# Reading a nanobody interface on the head-to-tail stopper

The starting design is a 117-residue nanobody that sits against its target, the head-to-tail stopper, with all three of its binding loops (CDRs). Every complex described here is a model, and every binding outcome is predicted from such models rather than measured.

Target sequence: MAELIDEEFADWMEPVHVRTRVGEGAWGSTYSDEVEVTCNWAFANRVAQSSDGSTITSSTQITAGARYRSTFTEGSLVTLPDDPHEYKVIEVRTWPGADSQVEVFLV

Starting nanobody: EVQLVESGGGLVQPGRSLTLSCAASGSISDSDAMGWYRQAPGKQRELVAAIQAGKIKYADSVKGRFTISRDNAKNSIYLQMNSLRPEDTALYYCARWNPIGFDPDYWGQGTQVTVSS

Predicted complex (target, then binder):
Amino acid sequence: MAELIDEEFADWMEPVHVRTRVGEGAWGSTYSDEVEVTCNWAFANRVAQSSDGSTITSSTQITAGARYRSTFTEGSLVTLPDDPHEYKVIEVRTWPGADSQVEVFLV
Amino acid sequence: EVQLVESGGGLVQPGRSLTLSCAASGSISDSDAMGWYRQAPGKQRELVAAIQAGKIKYADSVKGRFTISRDNAKNSIYLQMNSLRPEDTALYYCARWNPIGFDPDYWGQGTQVTVSS
């Protein structure tokens, strides 16, 4: 079942580009080189929580394999296919018992 | 924790229409991928239609005849099936994907659709 479903949804797995926030320098945030992540994304309004405890309405959600948890750090910059807007990661959410994935909330 | 309940199946003549409904017991969101599968006797379960936010896909065999829709306020998805054919006879399942890998993590019990003269 999983293999059949994966094949039929391959076209919903799309490349996004990520510049991971790796630290803070004298001139603001520092970022990794751009990497490509094949994942699922959807426009959806969801309440997300920033690391300072504030809540923000996210406009876009990514679901990606758990190996990308460190790629999508809070403050990382994300570009979606055919979208000129540069999104910012607000929250990366993990789920107990679902170690294969992360949910990423963007604005 | 989410339960899915299908309804709307039945026995109909070829060329007629049915609407299937799938009600979820918990909240669903536009970012959730949901859809319909079907399984005929002796065959593997196959995707019929799926929806996630503004993305919709259909199996080639049902394109132009079936329409999937979502009503988040009712925690439900629907499958409008027009111009039914005998080969559409199957047990129809509603499914929700865990967002990773599009591997369904919730299934209903199914509702039978039989298209026969």
């Amino acid at each position: 079942m999983a293999e059949l479903i994966d094949e039929e949804f391959a076209d919903w797995m799309e490349p996004v580009h990520v510049r991971t926030r790796v630290g803070e320098g004298a001139w603001g945030s520092t970022y990794s080189d751009e990497v490509e992540v094949t994942c699922n994304w959807a426009f959806a309004n969801r309440v997300a929580q920033s690391s300072d405890g504030s809540t923000i309405t996210s406009s876009t959600q990514i679901t990606a394999g758990a190996r990308y948890r460190s790629t999508f750090t809070e403050g990382s910059l994300v570009t979606l296919p055919d979208d000129p807007h540069e999104y910012k990661v607000i929250e990366v959410r993990t789920w107990p018992g679902a170690d294969s994935q992360v949910e990423v909330f963007l604005v | 924790e989410v339960q899915l309940v299908e309804s709307g199946g039945g026995l109909v003549q070829p060329g007629r229409s049915l609407t299937l409904s799938c009600a979820a017991s918990g909240s669903i969101s536009d970012s959730d991928a949901m859809g319909w599968y079907r399984q005929a006797p002796g065959k593997q379960r196959e995707l019929v239609a799926a929806i996630q936010a503004g993305k919709i896909k259909y199996a080639d065999s049902v394109k132009g005849r079936f329409t999937i829709s979502r009503d988040n306020a009712k925690n439900s998805i629907y499958l409008q099936m027009n111009s039914l054919r005998p080969e559409d006879t199957a047990l129809y399942y509603c499914a929700r994907w865990n967002p990773i890998g599009f591997d369904p993590d919730y299934w209903g019990q199914g509702t039978q659709v039989t298209v026969s003269s």

Numbering runs sequentially along each chain, without an antibody scheme. The binder's framework residue Leu47 and CDR2 residues Ala50, Gln52, Lys55 and Lys57 gather around an aromatic patch formed by target Phe9 and Trp12. In CDR1, Ser31 hydrogen-bonds to target Arg46 and Gln61. In CDR3, Trp97 rests on target Phe9, Asn98 hydrogen-bonds to target Gln101, and Pro99 and Ile100 cover the target strand from Thr63 to Gly65.

Each candidate is made from the parent, meaning the best design so far. Substitutions always refer to the binder.

## The three loops

What happens when S31D/K55N/N98K changes a charge in every loop?

Prediction: Binding goes down sharply. The candidate has no reliable pose, so only the old contacts can guide us. All three replaced residues make hydrogen bonds in the parent, including one from binder Lys55 to the backbone of target Trp41, and disturbing them together may cost too much.

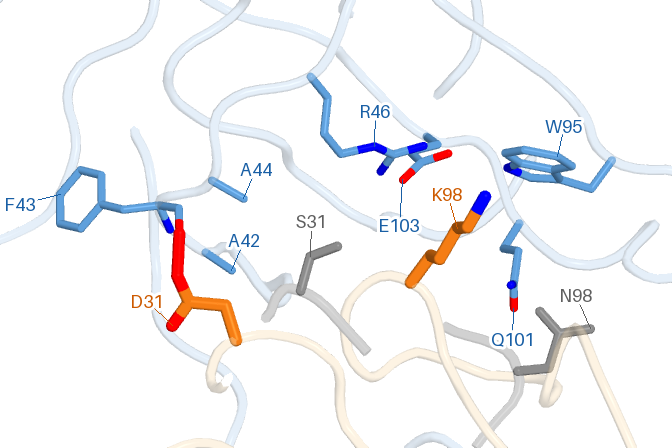
S31D and N98K near target Arg46, Gln101 and Glu103, with old side chains gray, new ones orange and target residues blue. The close-ups each come from a single predicted structure, whose polar contacts are dashed; the text counts only contacts that most of the models share.

How does A53G/I100L/D103R compare with the start?

Prediction: Binding goes up, and this candidate becomes the parent. Binder Asp103 has no steady partner, whereas arginine forms a salt bridge with target Asp99, a plausible gain on an acidic loop. Leu100 lies against target Trp95 instead of the strand, and Gly53 only grazes target Phe43. Two binder hydrogen bonds, to target Gln61 and Gln101, are lost.

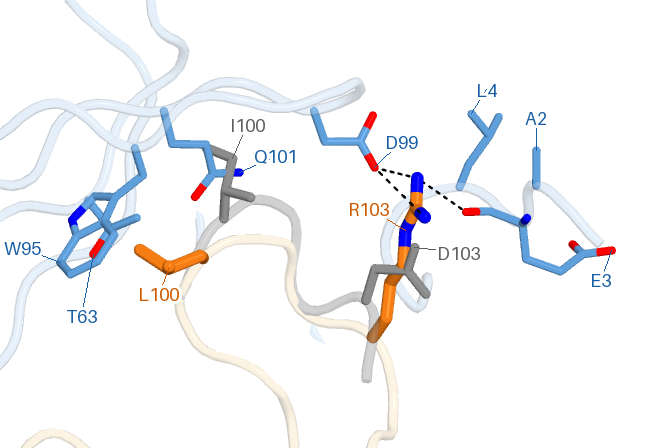
I100L and D103R beside target Thr63, Trp95 and Asp99.

What does D30S/W97F/G101T do on that background?

Prediction: Binding improves, and all three substitutions carry forward. Where glycine made little contact, binder Thr101 meets target Leu4 and forms a backbone-to-backbone hydrogen bond with target Asp6, against which binder Arg103 now also rests. Phe97 keeps the contact with target Phe9, and Ser30 stays peripheral. A closer hold on the target's N-terminal loop is the likeliest explanation.

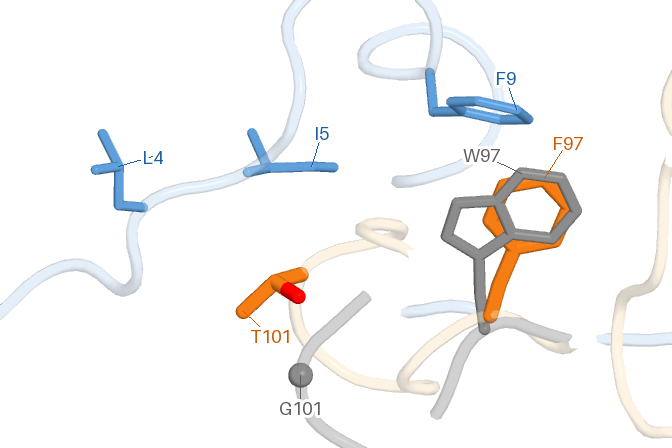
G101T and W97F with target Leu4, Ile5 and Phe9, the previous binder laid onto the candidate's pose.

## The target's strands and N-terminal loop

Suppose G53L/R103G adds one side chain and removes another. What follows?

Prediction: Binding falls steeply. Binder Leu53 reaches target Ala42, Ala44 and Gln61, but its neighbours Gln52 and Lys55 lose some packing. Gly103 gives up arginine's hydrogen bond to the backbone of target Ile5. New CDR1 contacts with target Trp95 and Glu103 suggest a shifted pose that does not repay these losses.

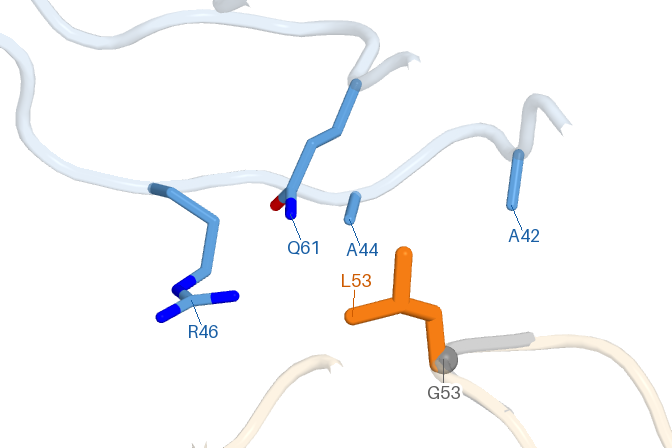
G53L with target Ala42, Ala44 and Gln61, the parent laid onto the candidate's pose.

Where does S31I/K55R/R103S land?

Prediction: This set greatly impairs binding. Binder Ile31 trades a hydrogen bond to target Arg46 for packing on Ala42 and Gln61. Arg55 keeps its positive charge yet loses lysine's salt bridge to target Glu14, and Ser103 finds no lasting contact. Polar contacts thus disappear from all three loops, which may explain the size of the drop.

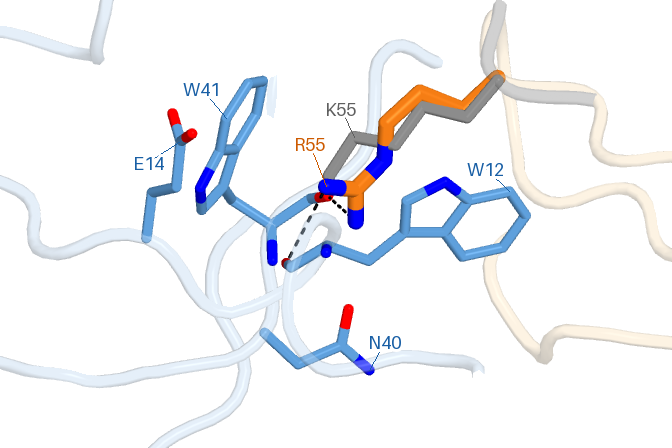
K55R among target Trp12, Glu14, Asn40 and Trp41.

What should we expect of K55L/L100R/T101A?

Prediction: Binding is far weaker, and no dependable pose emerges. Leucine cannot reproduce the salt bridge from binder Lys55 to target Glu14. Arginine also brings a long, charged side chain to the spot where the parent's Leu100 fits against target Ala64, Gly65 and Gln101. Either could contribute, as could trimming binder Thr101.

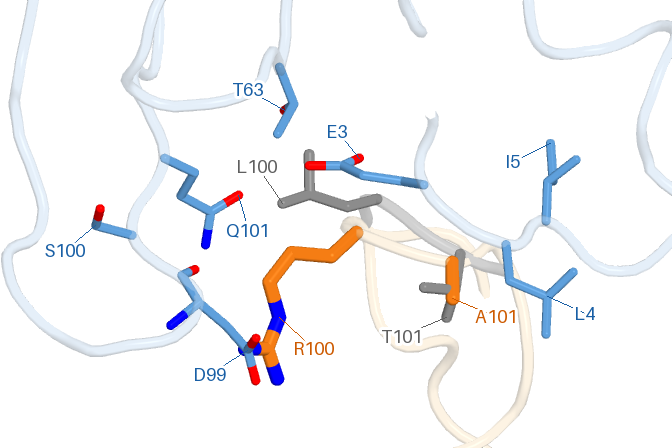
L100R and T101A laid onto the parent's pose, near target Leu4, Thr63 and Gln101.

And what of S31E/P99G/T101V?

Prediction: Binding drops heavily, with the placement left uncertain. In the parent, Ser31 hydrogen-bonds to target Arg46 and Pro99 sits on target Thr63. Replacing rigid proline with glycine may loosen CDR3. Valine resembles threonine in shape, but the three effects cannot be separated.

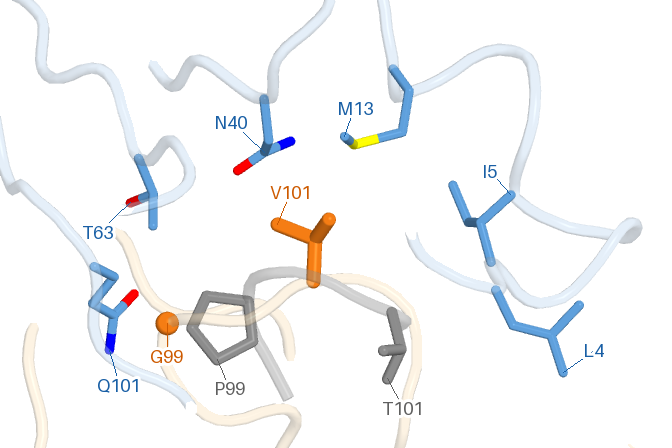
T101V and P99G laid onto the parent's pose, near target Leu4, Ile5 and Thr63.

Which way does S29E/S31V/K57Q move things?

Prediction: Binding goes down. Binder Glu29 gains a salt bridge with target Arg46, but the hydrogen bonds from both serines to that arginine vanish. Gln57 still bonds to the backbone of target Glu8, while losing lysine's salt bridge to target Asp11 and its contact with Phe9. One new charge pair apparently fails to cover the cost.

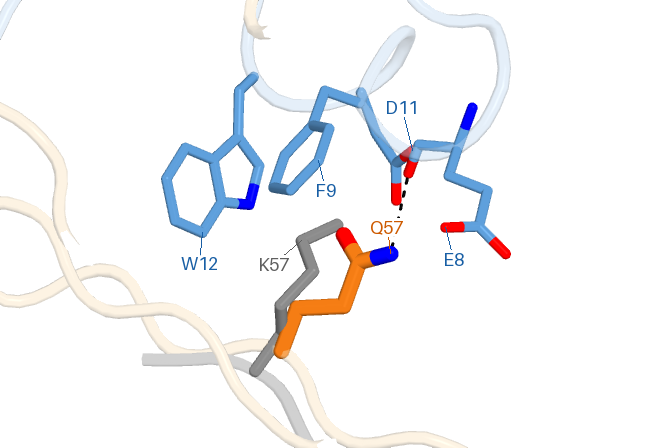
K57Q beside target Glu8, Phe9, Asp11 and Trp12.

How do two aliphatic substitutions in CDR3, P99I/R103L, fare?

Prediction: The pair impairs binding. Binder Ile99 keeps proline's contact with target Thr63 and adds Asn40. Leu103 still lies against target Asp6 but loses the hydrogen bond to the Ile5 backbone. Extra packing seems a poor exchange for that bond and for proline's stiffness.

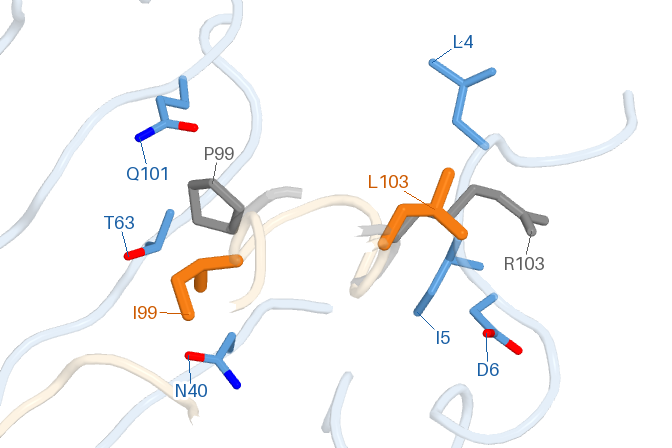
P99I and R103L with target Ile5, Asp6, Asn40 and Thr63.

## CDR2 and the aromatic patch

What comes of I51W/F97I, which adds one aromatic side chain and removes another?

Prediction: Binding rises, making this the new parent. The substituted sites do not explain it: binder Trp51 only brushes target Trp12, as isoleucine did, and Ile97 has less contact with target Phe9. Elsewhere, binder Gly53 gains a backbone-to-backbone hydrogen bond with target Phe43, and Lys55 gains a bond to the backbone of target Trp12. CDR2 may be seating better, although some CDR3 packing on the N-terminal loop is lost.

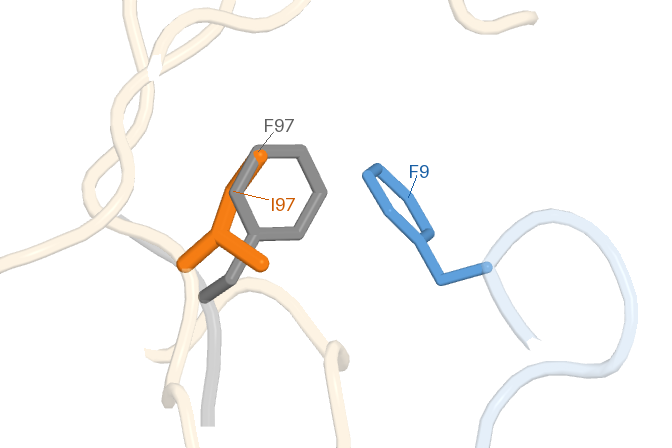
F97I next to target Phe9.

What is the effect of two tyrosines, Q52Y/I56Y?

Prediction: Binding is much reduced. Binder Tyr52 packs against target Trp12, Asn40 and Ala42 but lacks glutamine's hydrogen bond to Asn40, while position 56 stays marginal. Binder Ala50 and Lys55 each lose packing on a target tryptophan, so the added bulk may be displacing the loop.

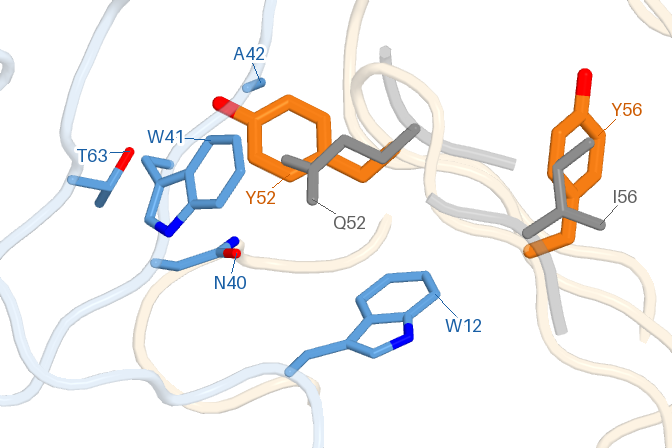
Q52Y and I56Y near target Trp12, Asn40 and Ala42.

How does that tyrosine at position 52 do in different company, as Q52Y/G53I/K55V?

Prediction: Binding suffers severely, and the model settles on no trustworthy pose. In the parent, these three positions hydrogen-bond to target Asn40, Phe43 and Trp41 respectively. Changing them together probably undoes CDR2's hold on that strand.

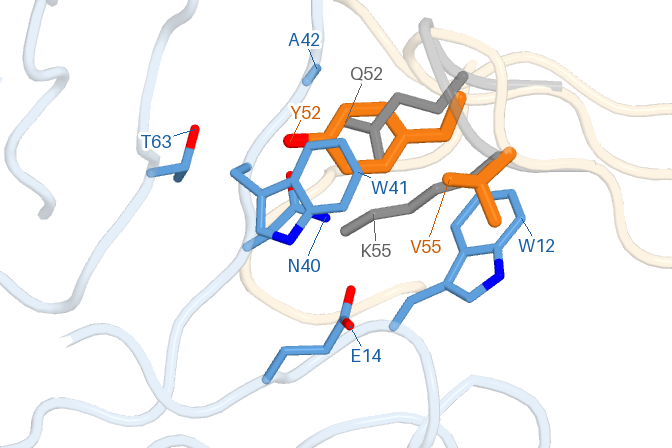
Q52Y and K55V laid onto the parent's pose, among target Trp12, Glu14, Asn40 and Trp41.

What about G54D/K55R/R103S?

Prediction: Binding declines. This time binder Arg55 keeps the salt bridge to target Glu14 and both bonds to the target backbone, losing only the packing on Trp41. Asp54 makes little contact, but neighbouring Gly53 loses its bond to target Phe43. Ser103 also lets go of target Leu4, which arginine holds in this parent. These losses plausibly add up.

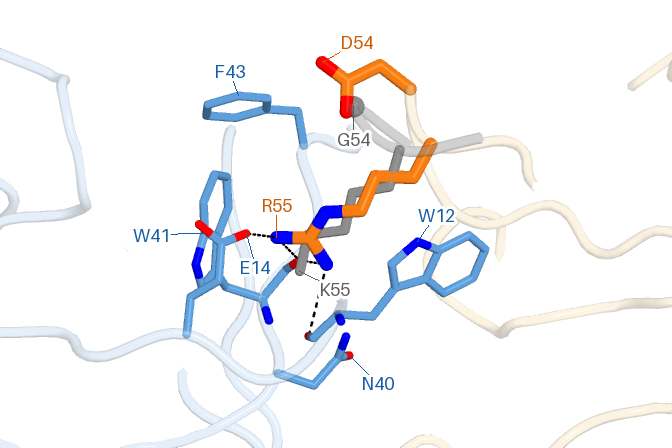
K55R and G54D with target Trp12, Glu14, Trp41 and Phe43.

## Charged edges and backbone contacts

Does S29E/T101F shift the balance?

Prediction: Binding is about unchanged, and the parent stays. Binder Glu29 turns a faint contact with target Arg46 into a salt bridge. Phe101 preserves threonine's backbone bond to target Asp6 and its packing on Asp99, suggesting room for a larger side chain. Binder Leu100 loses contact with target Glu3, so small effects may cancel.

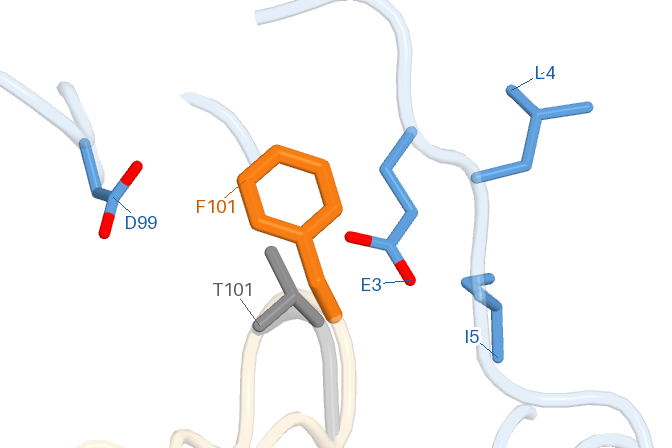
T101F beside target Glu3, Leu4, Ile5 and Asp99.

How does the interface respond to G53E/K55F?

Prediction: Binding goes down a long way, with no convincing pose. Phenylalanine's side chain can supply neither the charge nor the hydrogen bonds of binder Lys55. Glutamate may also crowd the place where the parent's Gly53 approaches the backbone of target Phe43.

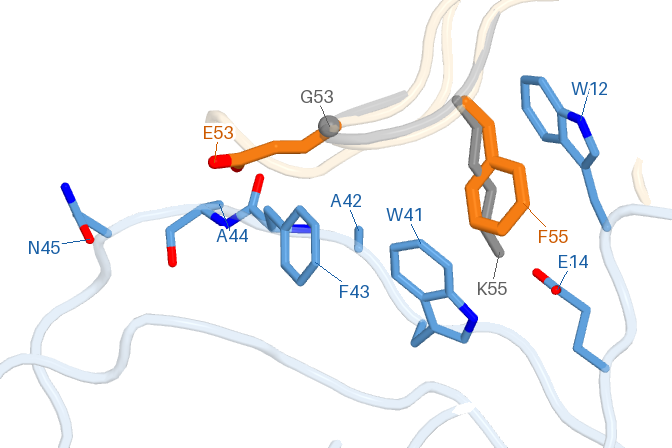
K55F and G53E laid onto the parent's pose, near target Trp12, Glu14, Trp41 and Phe43.

What does S29R/G54N/T101K bring?

Prediction: Binding weakens. Binder Lys101 forms a salt bridge with target Asp99 but loses the backbone bond to Asp6. Arg29 pairs with target Glu103 while sitting near the like charge of target Arg46. Asn54 bonds to the backbone of target Phe43, yet binder Gly53, Lys55 and Arg103 each lose a bond to the target backbone. Those bonds appear to be worth more than the new salt bridges.

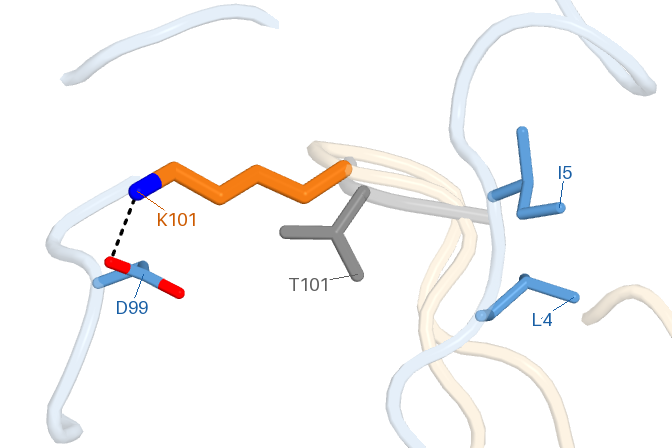
T101K near target Leu4, Ile5 and Asp99.

Where would you place S31I/K55R/P99N?

Prediction: It binds less well than the parent. Binder Ile31 packs broadly but cannot make serine's hydrogen bond to target Arg46. Arg55 retains most of lysine's contacts, apart from the bond to the backbone of target Trp12. Asn99 still meets target Thr63, so any cost there may lie in loop flexibility.

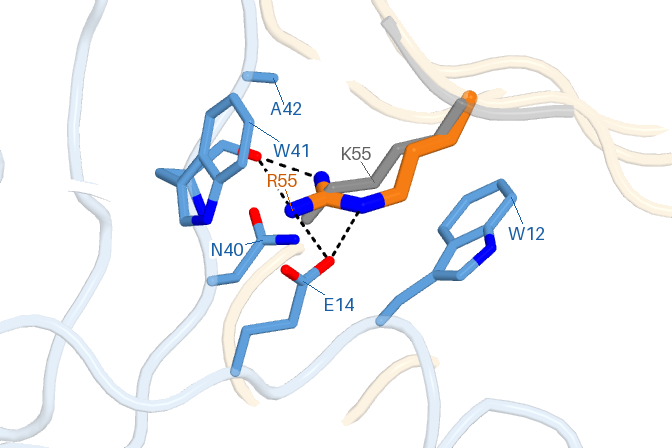
K55R with target Trp12, Glu14 and Trp41.

What results from W51I/G54S/R103S, which restores the original residue at position 51?

Prediction: Binding is impaired. Binder positions 51 and 54 hardly contact the target before or after, yet the bonds from Gly53 to target Phe43 and from Lys55 to target Trp12 disappear. Ser103 again releases target Leu4. An indirect role for binder Trp51 would fit, though this candidate does not isolate it.

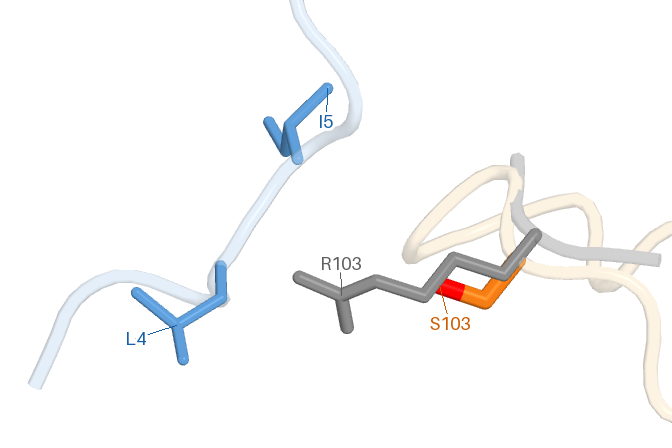
R103S beside target Leu4 and Ile5.

## The interface as a whole

The best design is the candidate that introduces I51W/F97I. Relative to the start it carries D30S/I51W/A53G/W97I/I100L/G101T/D103R, and it is predicted to bind far better.

Its sequence: EVQLVESGGGLVQPGRSLTLSCAASGSISSSDAMGWYRQAPGKQRELVAAWQGGKIKYADSVKGRFTISRDNAKNSIYLQMNSLRPEDTALYYCARINPLTFRPDYWGQGTQVTVSS

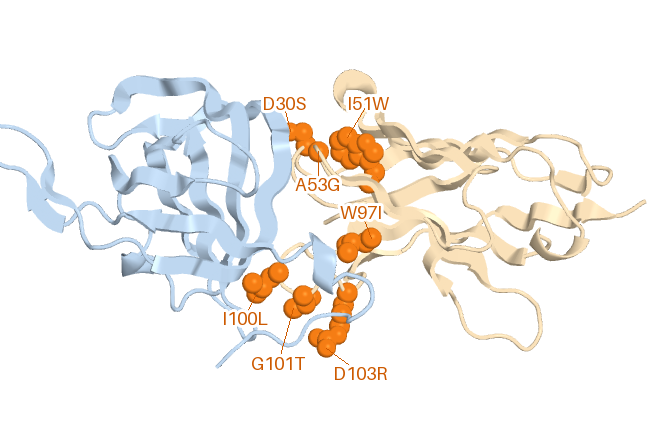
The whole complex, with the target pale blue, the binder pale orange and side chains that differ from the start as orange spheres.

So what does this target want? Since substitutions always come in groups here, each preference is an inference. The predictions favor a CDR2 that covers the aromatic patch while hydrogen-bonding to exposed target backbone. Binder Lys55 and Lys57 suit both jobs: their hydrocarbon stems can lie on target Trp12 while their charged tips pair with target Glu14 and Asp11. Glutamine is favored at binder position 52, for its bond to target Asn40, and glycine at 53 and 54, where the loop approaches target Phe43. Binder Leu47, Ala50 and Phe102 also cover the patch, but are never varied.

In CDR3, the predictions favor proline at 99 against target Thr63, an aliphatic residue such as leucine at 100, and arginine at 103 to reach the target's N-terminal backbone. Binder position 101 accepts threonine or phenylalanine, both of which keep the backbone bond to target Asp6. In CDR1, small, polar Ser31 is the preferred partner for target Arg46.

The predictions argue against tyrosine at binder position 52, large side chains at 53, removing Arg103, and replacing Lys55, even with arginine. Candidates that give up hydrogen bonds to the target backbone for more packing or a new salt bridge are repeatedly computed to bind less well.